The target is an RNA-binding S4 domain-containing protein from Eubacteriales.

Target sequence: MSEAVFIGTDFIRLDAFLKLCGAATTGGEAKLAVGGGLVLVNGEVCTARGRKLRENDEITYENAVYTVRKWIK

Starting antibody Fv, numbered sequentially along each chain: VH: EVQLVESGGGLVQPGGSLRLSCAASGFILGIVTIHWVRQAPGKGLEWVASIRASLGSTYYADSVKGRFTISADTSKNTAYLQMNSLRAEDTAVYYCARLVVAALDYWGQGTLVTVSS VL: DIQMTQSPSSLSASVGDRVTITCRASQRVYDYHRLAWYQQKPGKAPKLLIYSASRLQSGVPSRFSGSRSGTDFTLTISSLQPEDFATYYCQQMNKDGGATFGQGTKVEIK

Here is the predicted structure of the unmutated complex.
Amino acid sequence: MSEAVFIGTDFIRLDAFLKLCGAATTGGEAKLAVGGGLVLVNGEVCTARGRKLRENDEITYENAVYTVRKWIK
Amino acid sequence: EVQLVESGGGLVQPGGSLRLSCAASGFILGIVTIHWVRQAPGKGLEWVASIRASLGSTYYADSVKGRFTISADTSKNTAYLQMNSLRAEDTAVYYCARLVVAALDYWGQGTLVTVSS
Amino acid sequence: DIQMTQSPSSLSASVGDRVTITCRASQRVYDYHRLAWYQQKPGKAPKLLIYSASRLQSGVPSRFSGSRSGTDFTLTISSLQPEDFATYYCQQMNKDGGATFGQGTKVEIK
């Protein structure tokens, strides 16, 4: 099961998302992970830190899969 | 290019110790989980231990807990497996591999540890 | 601890045959996103073929595929090639950072 991560906006940058969900502990770690090709978006390697993630996008990093969800209400 | 190179294997007597090294290149080891997996001659794959230095997390298989210690030196981009109180059943090829996509996407070539009197 | 049971333990098949290998988890409570298949040739390290139960690793031929039905996970080789002689392992990555491998399936070409 993927881990749901809720956002309050229409999208979130990939690097910000990794910090939000705790997958990366610092912005520097997120930058290195994305730039190093360690992060998948919807099954494909993504090296763009500013990739806009929207509801239902799947992010894989390390031993976890995350799904972007939006708050209801 | 991603590479992992194991070293430090050899012949050792029961009760002895060895330290294995896993030198990484092409990626930053300290932000990735590194696993040790072993394979006894003619047998299947057995997970041994893992470390993610950026989180300070280490994990061990029950069969090695208390005897083996996994560590990393991020300045050398290298992980280590300290093996103490070795037993004949620890005889195996030891691989290091990195965790990406919730799977082990790159493996080293392995280093042989033989525990025999 | 989760056990992964592969079947068969070995098989012989001809070039061009469809080959199916099954891996069953001992417990239903696990994340299929952490299930992988590996190929290992004699004297070599394992090579990742399939991750997340059904996703093909880059550079792996499209004749390899993975699927899931309940607690059963299947690796299929749609048209066996001579270079597919190898032992195949399923593996689940545990939530706590450990891993469990199946016991392996040796594929021999007739």

All structures and binding effects described here are computed; none has been measured experimentally.

## Mutant 1: VL Asp31

The first replacement is VL Asp31 to Tyr, in CDR-L1. The starting design has no reliably modelled binding mode, so the aspartate has no known partner. Predicted affinity falls. The mutant cannot be placed with confidence either, leaving the loss unexplained, and the starting design remains the incumbent.

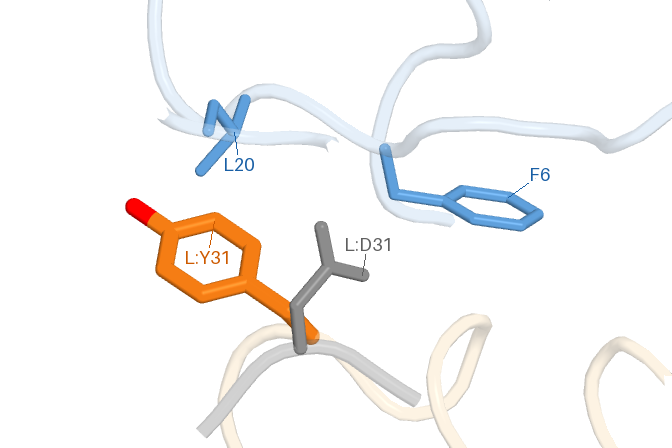
VL Asp31 to Tyr near target Phe6 and Leu20, with the old binder laid onto the new pose (old side chain gray, new orange, target residues blue). In every panel, a dashed line is a polar contact in that particular model; the text follows the consensus of the predictions, so the two can differ.

## Mutant 2: VL His33

In the same loop, VL His33 to Tyr changes another residue with no assignable contacts. The replacement is predicted to be beneficial, and this mutant becomes the incumbent. The complex can now be modelled credibly, with the tyrosine grazing target Met1. A larger aromatic surface may help the loop settle, although so light a contact hardly explains the gain.

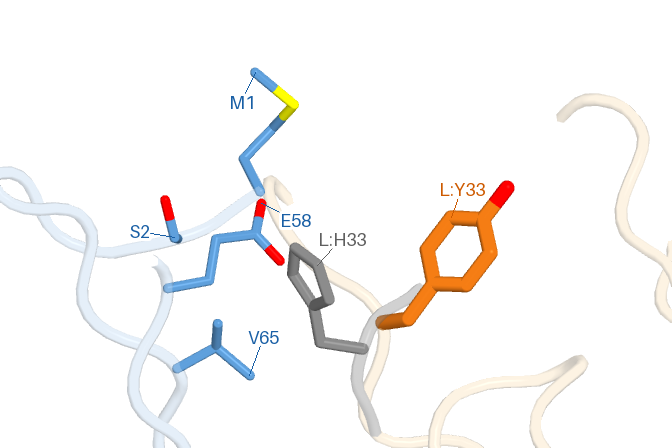
VL His33 to Tyr, with target Met1, Ser2, Glu58 and Val65.

## Mutant 3: VH Leu99 and VL Gly97

VH Leu99 to Arg, in CDR-H3, is paired with VL Gly97 to His, in CDR-L3. The leucine lies against target Glu62 and Asn63, and the glycine just reaches that same asparagine. Predicted affinity falls sharply, and the pair is discarded. No dependable binding mode remains. Two larger side chains may crowd this target loop, but neither can be blamed individually.

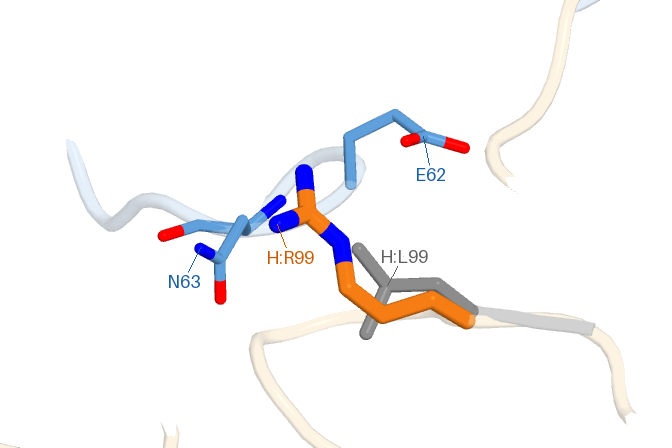
VH Leu99 to Arg, laid onto the earlier design's pose beside target Glu62 and Asn63.

## Mutant 4: VH Val100

VH Val100 to Phe alters a CDR-H3 residue resting on target Leu38. The mutant is expected to be a much stronger binder and takes over as the incumbent. The phenylalanine keeps the same partner, probably covering its hydrophobic surface more fully. Elsewhere, VH Arg52 gains a salt bridge to target Glu62 while VH Leu99 loses contact with target Asn63, so a shift across the interface may also contribute.

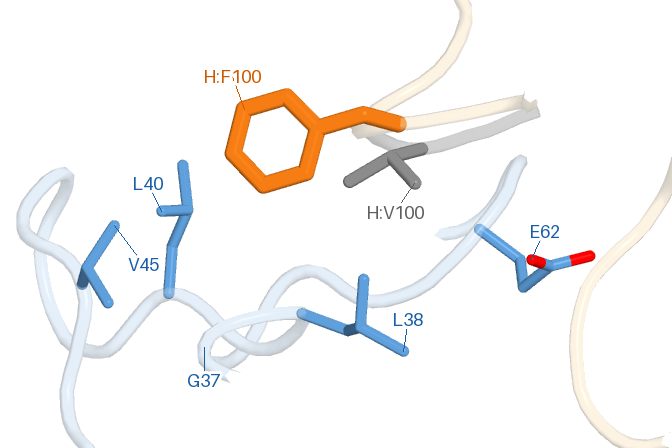
VH Val100 to Phe, with target Gly37, Leu38, Leu40, Val45 and Glu62.

## Mutant 5: VL Arg34

VL Arg34, in CDR-L1, lies against target Asn63 and hydrogen-bonds to both its backbone and its side chain. Replacing it with His is predicted to be neutral, and the incumbent keeps its arginine. Histidine preserves the packing and the backbone bond but gives up the side-chain bond, which therefore seems dispensable.

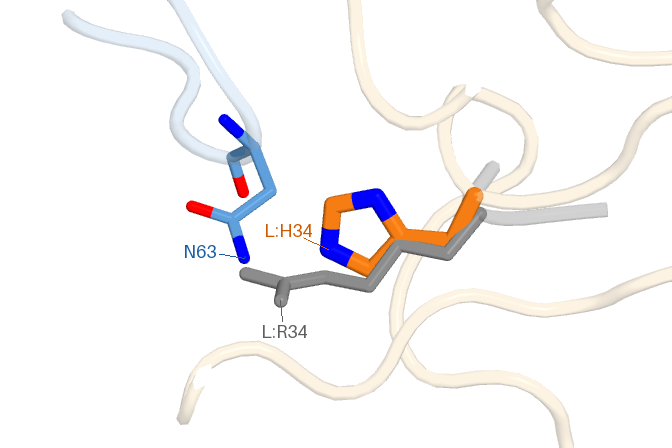
VL Arg34 to His, beside target Asn63.

## Mutant 6: VL Asp31

VL Asp31 to Ser changes a residue that now brushes target Met1. Predicted affinity is essentially unchanged, and the replacement is not kept. The serine hydrogen-bonds to the backbone of that methionine, but a bond to a presumably mobile, solvated chain end may be worth little. Either small polar residue appears adequate here.

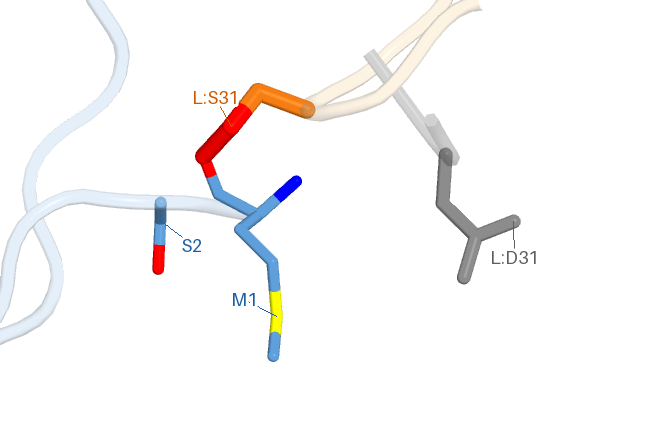
VL Asp31 to Ser, with the old binder laid onto the new pose near target Met1 and Ser2.

## Mutant 7: VH Arg52

The next replacement is VH Arg52 to Met, in CDR-H2. The arginine forms salt bridges with target Glu29 and Glu62, rests against the latter, and hydrogen-bonds to the backbone of target Ala23. The change is predicted to be strongly deleterious, so the incumbent stands. The mutant's placement becomes uncertain. Methionine is long and flexible but uncharged and unable to donate side-chain hydrogen bonds, so it probably leaves this acidic site unsatisfied.

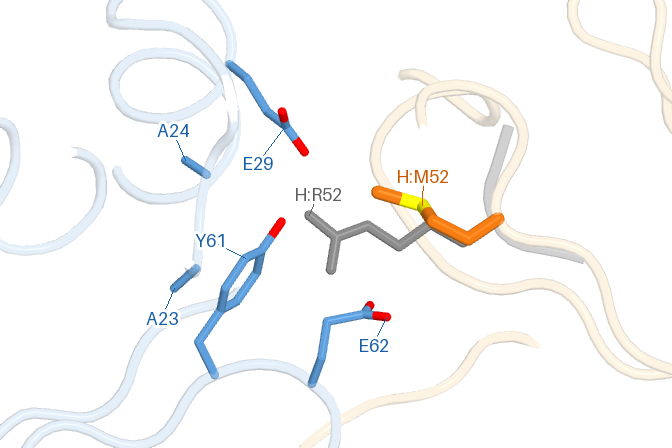
VH Arg52 to Met, laid onto the earlier design's pose among target Ala23, Ala24, Glu29, Tyr61 and Glu62.

## Mutant 8: VH Phe100 and VL Arg34

This mutant combines VH Phe100 to Ile with VL Arg34 to Ser. The phenylalanine covers target Leu38, and the arginine holds target Asn63 through packing and hydrogen bonds. A much weaker binder is expected, and neither replacement is retained. The model no longer settles on a trustworthy complex. Isoleucine is β-branched like the earlier valine, and serine may be too short to reach the asparagine; either or both could account for the loss.

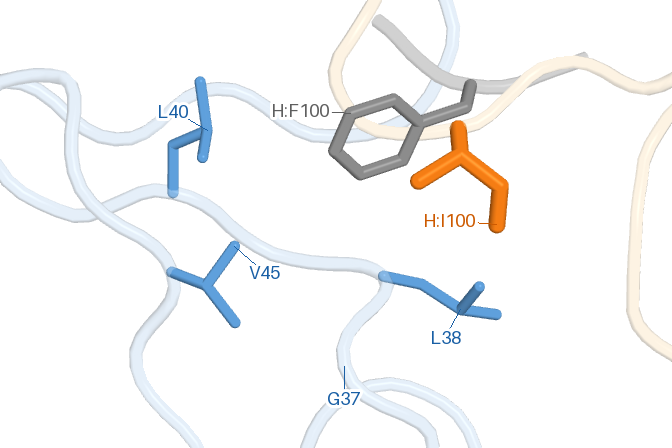
VH Phe100 to Ile, with target Gly37, Leu38, Leu40 and Val45.

## Mutant 9: VH Val101

VH Val101 to Met affects a CDR-H3 residue that sits against target Leu40 and Thr60 and shares a main-chain hydrogen bond with target Glu62. Predicted affinity falls steeply, leaving the incumbent in place. No reliable contacts can be assigned to the mutant. The longer side chain plausibly lacks room where the loop runs this close to the target backbone.

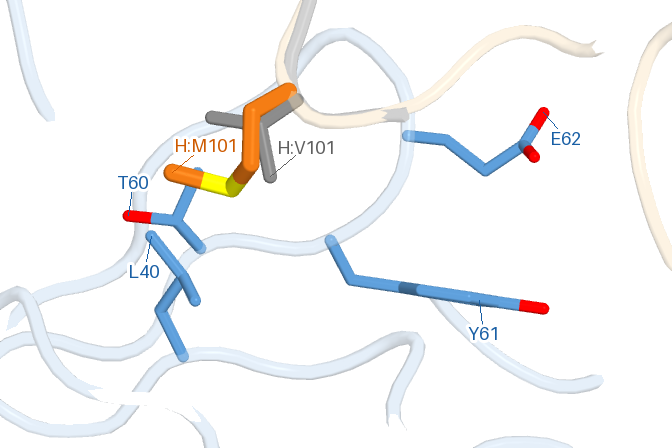
VH Val101 to Met, laid onto the earlier design's pose near target Leu40, Thr60, Tyr61 and Glu62.

## Mutant 10: VH Leu55 and VH Val101

VH Leu55 to Lys, in CDR-H2, accompanies VH Val101 to Ala. The leucine only skims target Thr25, while the valine meets target Leu40, Thr60 and Glu62 as before. Predicted affinity rises, and the double mutant becomes the incumbent.

The lysine lies along target Thr25 and hydrogen-bonds to the backbone of target Gly22. The alanine touches the valine's partners only lightly and lacks its main-chain bond. VH Leu99 regains contact with target Asn63, while VL Arg55 loses a hydrogen bond to the backbone of target Gly43. The gain could reflect the new polar contact, a less crowded CDR-H3, or both.

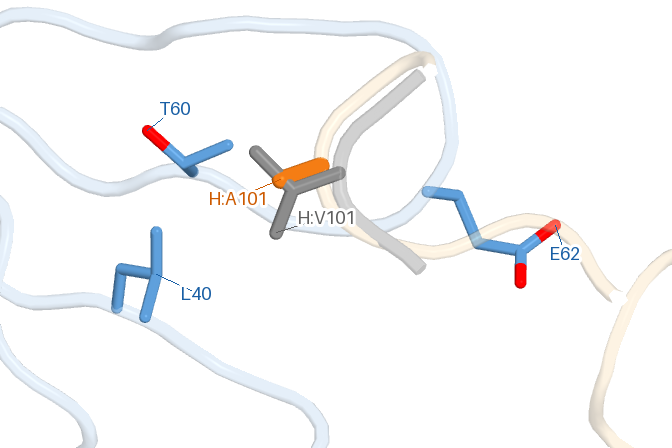
VH Val101 to Ala, with target Leu40, Thr60 and Glu62.

## Mutant 11: VL Gly97

VL Gly97 to Asn adds a side chain where the binder makes only glancing contact with target Asn63. The predicted effect is neutral, and the glycine stays. The new amide rests against the target asparagine and hydrogen-bonds to it, but the costs of shedding water and restricting the loop may offset that bond.

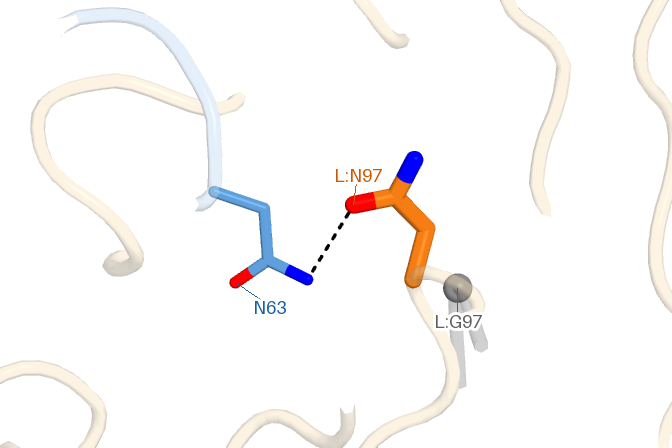
VL Gly97 to Asn, beside target Asn63.

## Mutant 12: VL Tyr33 and VL Arg55

Here VL Tyr33 to Leu is combined with VL Arg55 to Tyr, in CDR-L2. In the incumbent, the tyrosine lies over target Ala64 and Val65, and the arginine grazes target Asn42, Gly43 and Glu58. The pair is predicted to be deleterious and is set aside.

On the target, the leucine keeps Val65 but trades Ala64 for Met1 and Ser2, and the new tyrosine rests on Gly43. VH Ile31 also loses contact with target Ala33. Poorer coverage of the target strand is one possible cause, though the replacements cannot be separated.

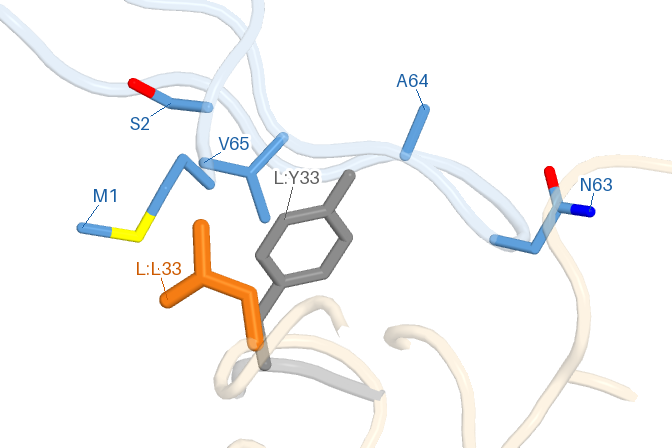
VL Tyr33 to Leu, with target Met1, Ser2, Asn63, Ala64 and Val65.

## Mutant 13: VH Arg52

VH Arg52 to Asp changes the residue that bridges target Glu29 and Glu62 and bonds to the backbone of target Ala23. This mutant is expected to be a far weaker binder, and the arginine is kept. No convincing complex emerges. A carboxylate would likely be repelled by the glutamates, and because neutral methionine also fares poorly, the arginine's own interactions seem to matter.

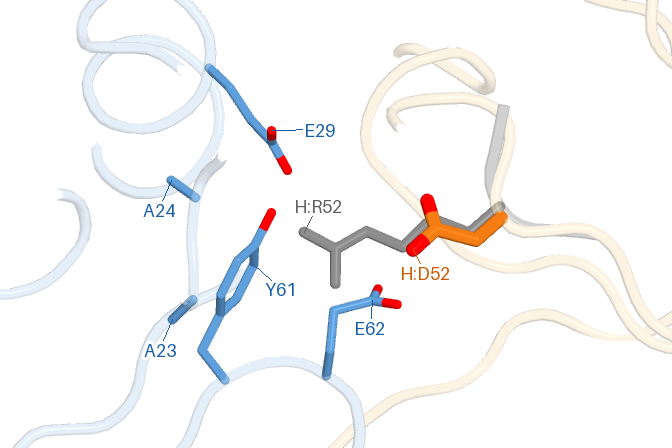
VH Arg52 to Asp, laid onto the earlier design's pose among target Ala23, Ala24, Glu29, Tyr61 and Glu62.

## Mutant 14: VL Tyr30

VL Tyr30, in CDR-L1, shares a main-chain hydrogen bond with target Met1. With its replacement by His, predicted affinity holds steady and the incumbent is unchanged. The histidine leans against the methionine without that bond, again suggesting that the exact contact at the target's N-terminus matters little.

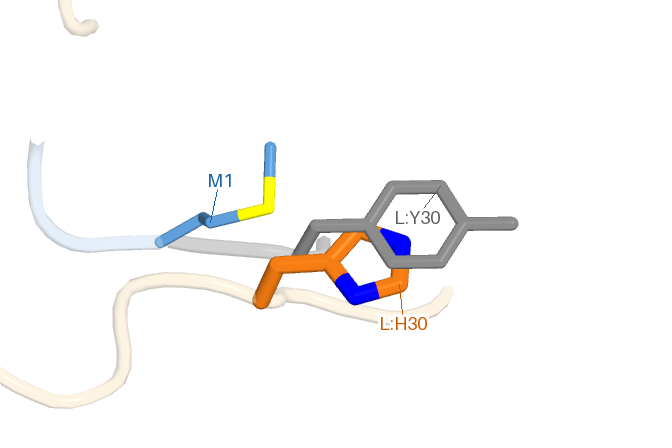
VL Tyr30 to His, beside target Met1.

## Mutant 15: VL Gly98

VL Gly98 to Ser changes a CDR-L3 residue with no persistent target contact. It is predicted to be neutral and is not carried forward. The serine also stays clear of the target, and the loop apparently accommodates it.

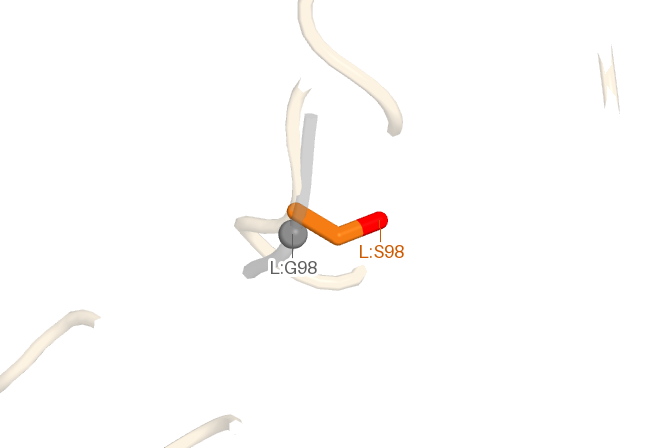
VL Gly98 to Ser, with no target residue close enough to be drawn.

## The final design and the target's preferences

The best design is mutant 10, which carries VL His33 to Tyr, VH Val100 to Phe, VH Leu55 to Lys and VH Val101 to Ala. It has a confidently modelled interface and is expected to be a much stronger binder than the starting design.

Final sequence: VH: EVQLVESGGGLVQPGGSLRLSCAASGFILGIVTIHWVRQAPGKGLEWVASIRASKGSTYYADSVKGRFTISADTSKNTAYLQMNSLRAEDTAVYYCARLFAAALDYWGQGTLVTVSS VL: DIQMTQSPSSLSASVGDRVTITCRASQRVYDYYRLAWYQQKPGKAPKLLIYSASRLQSGVPSRFSGSRSGTDFTLTISSLQPEDFATYYCQQMNKDGGATFGQGTKVEIK

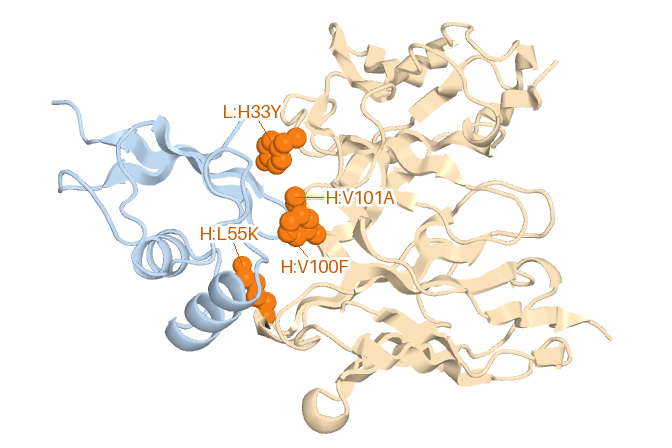
The whole final complex, with the target pale blue, the binder pale orange and side chains that differ from the start as orange spheres.

The predictions favor a binder organized around target Glu62 and Asn63. VH Arg52 links the glutamate to target Glu29, supported by hydrogen bonds from VH Thr33 and VH Ser54, respectively. VH Leu99 and VH Ala102 fit against the Glu62–Asn63 loop, and VL position 34 bonds to its backbone with either arginine or histidine.

Around this polar center, aromatic residues are favored: VH Phe100 over target Leu38 and Leu40, and VL Tyr33 over target Ala64 and Val65. VH Ile28 and VH Ile31 add hydrophobic contact with the target helix at Leu32, though neither is varied. A small residue suits VH position 101, with alanine and VH Lys55 favored as a pair.

The predictions argue against removing or reversing the charge of VH Arg52, lengthening the side chain at VH position 101, enlarging VH Leu99 and VL Gly97 together, or shrinking VH Phe100 and VL Arg34 together. Extra hydrogen bonds to target Met1 or the side chain of target Asn63 bring little predicted benefit.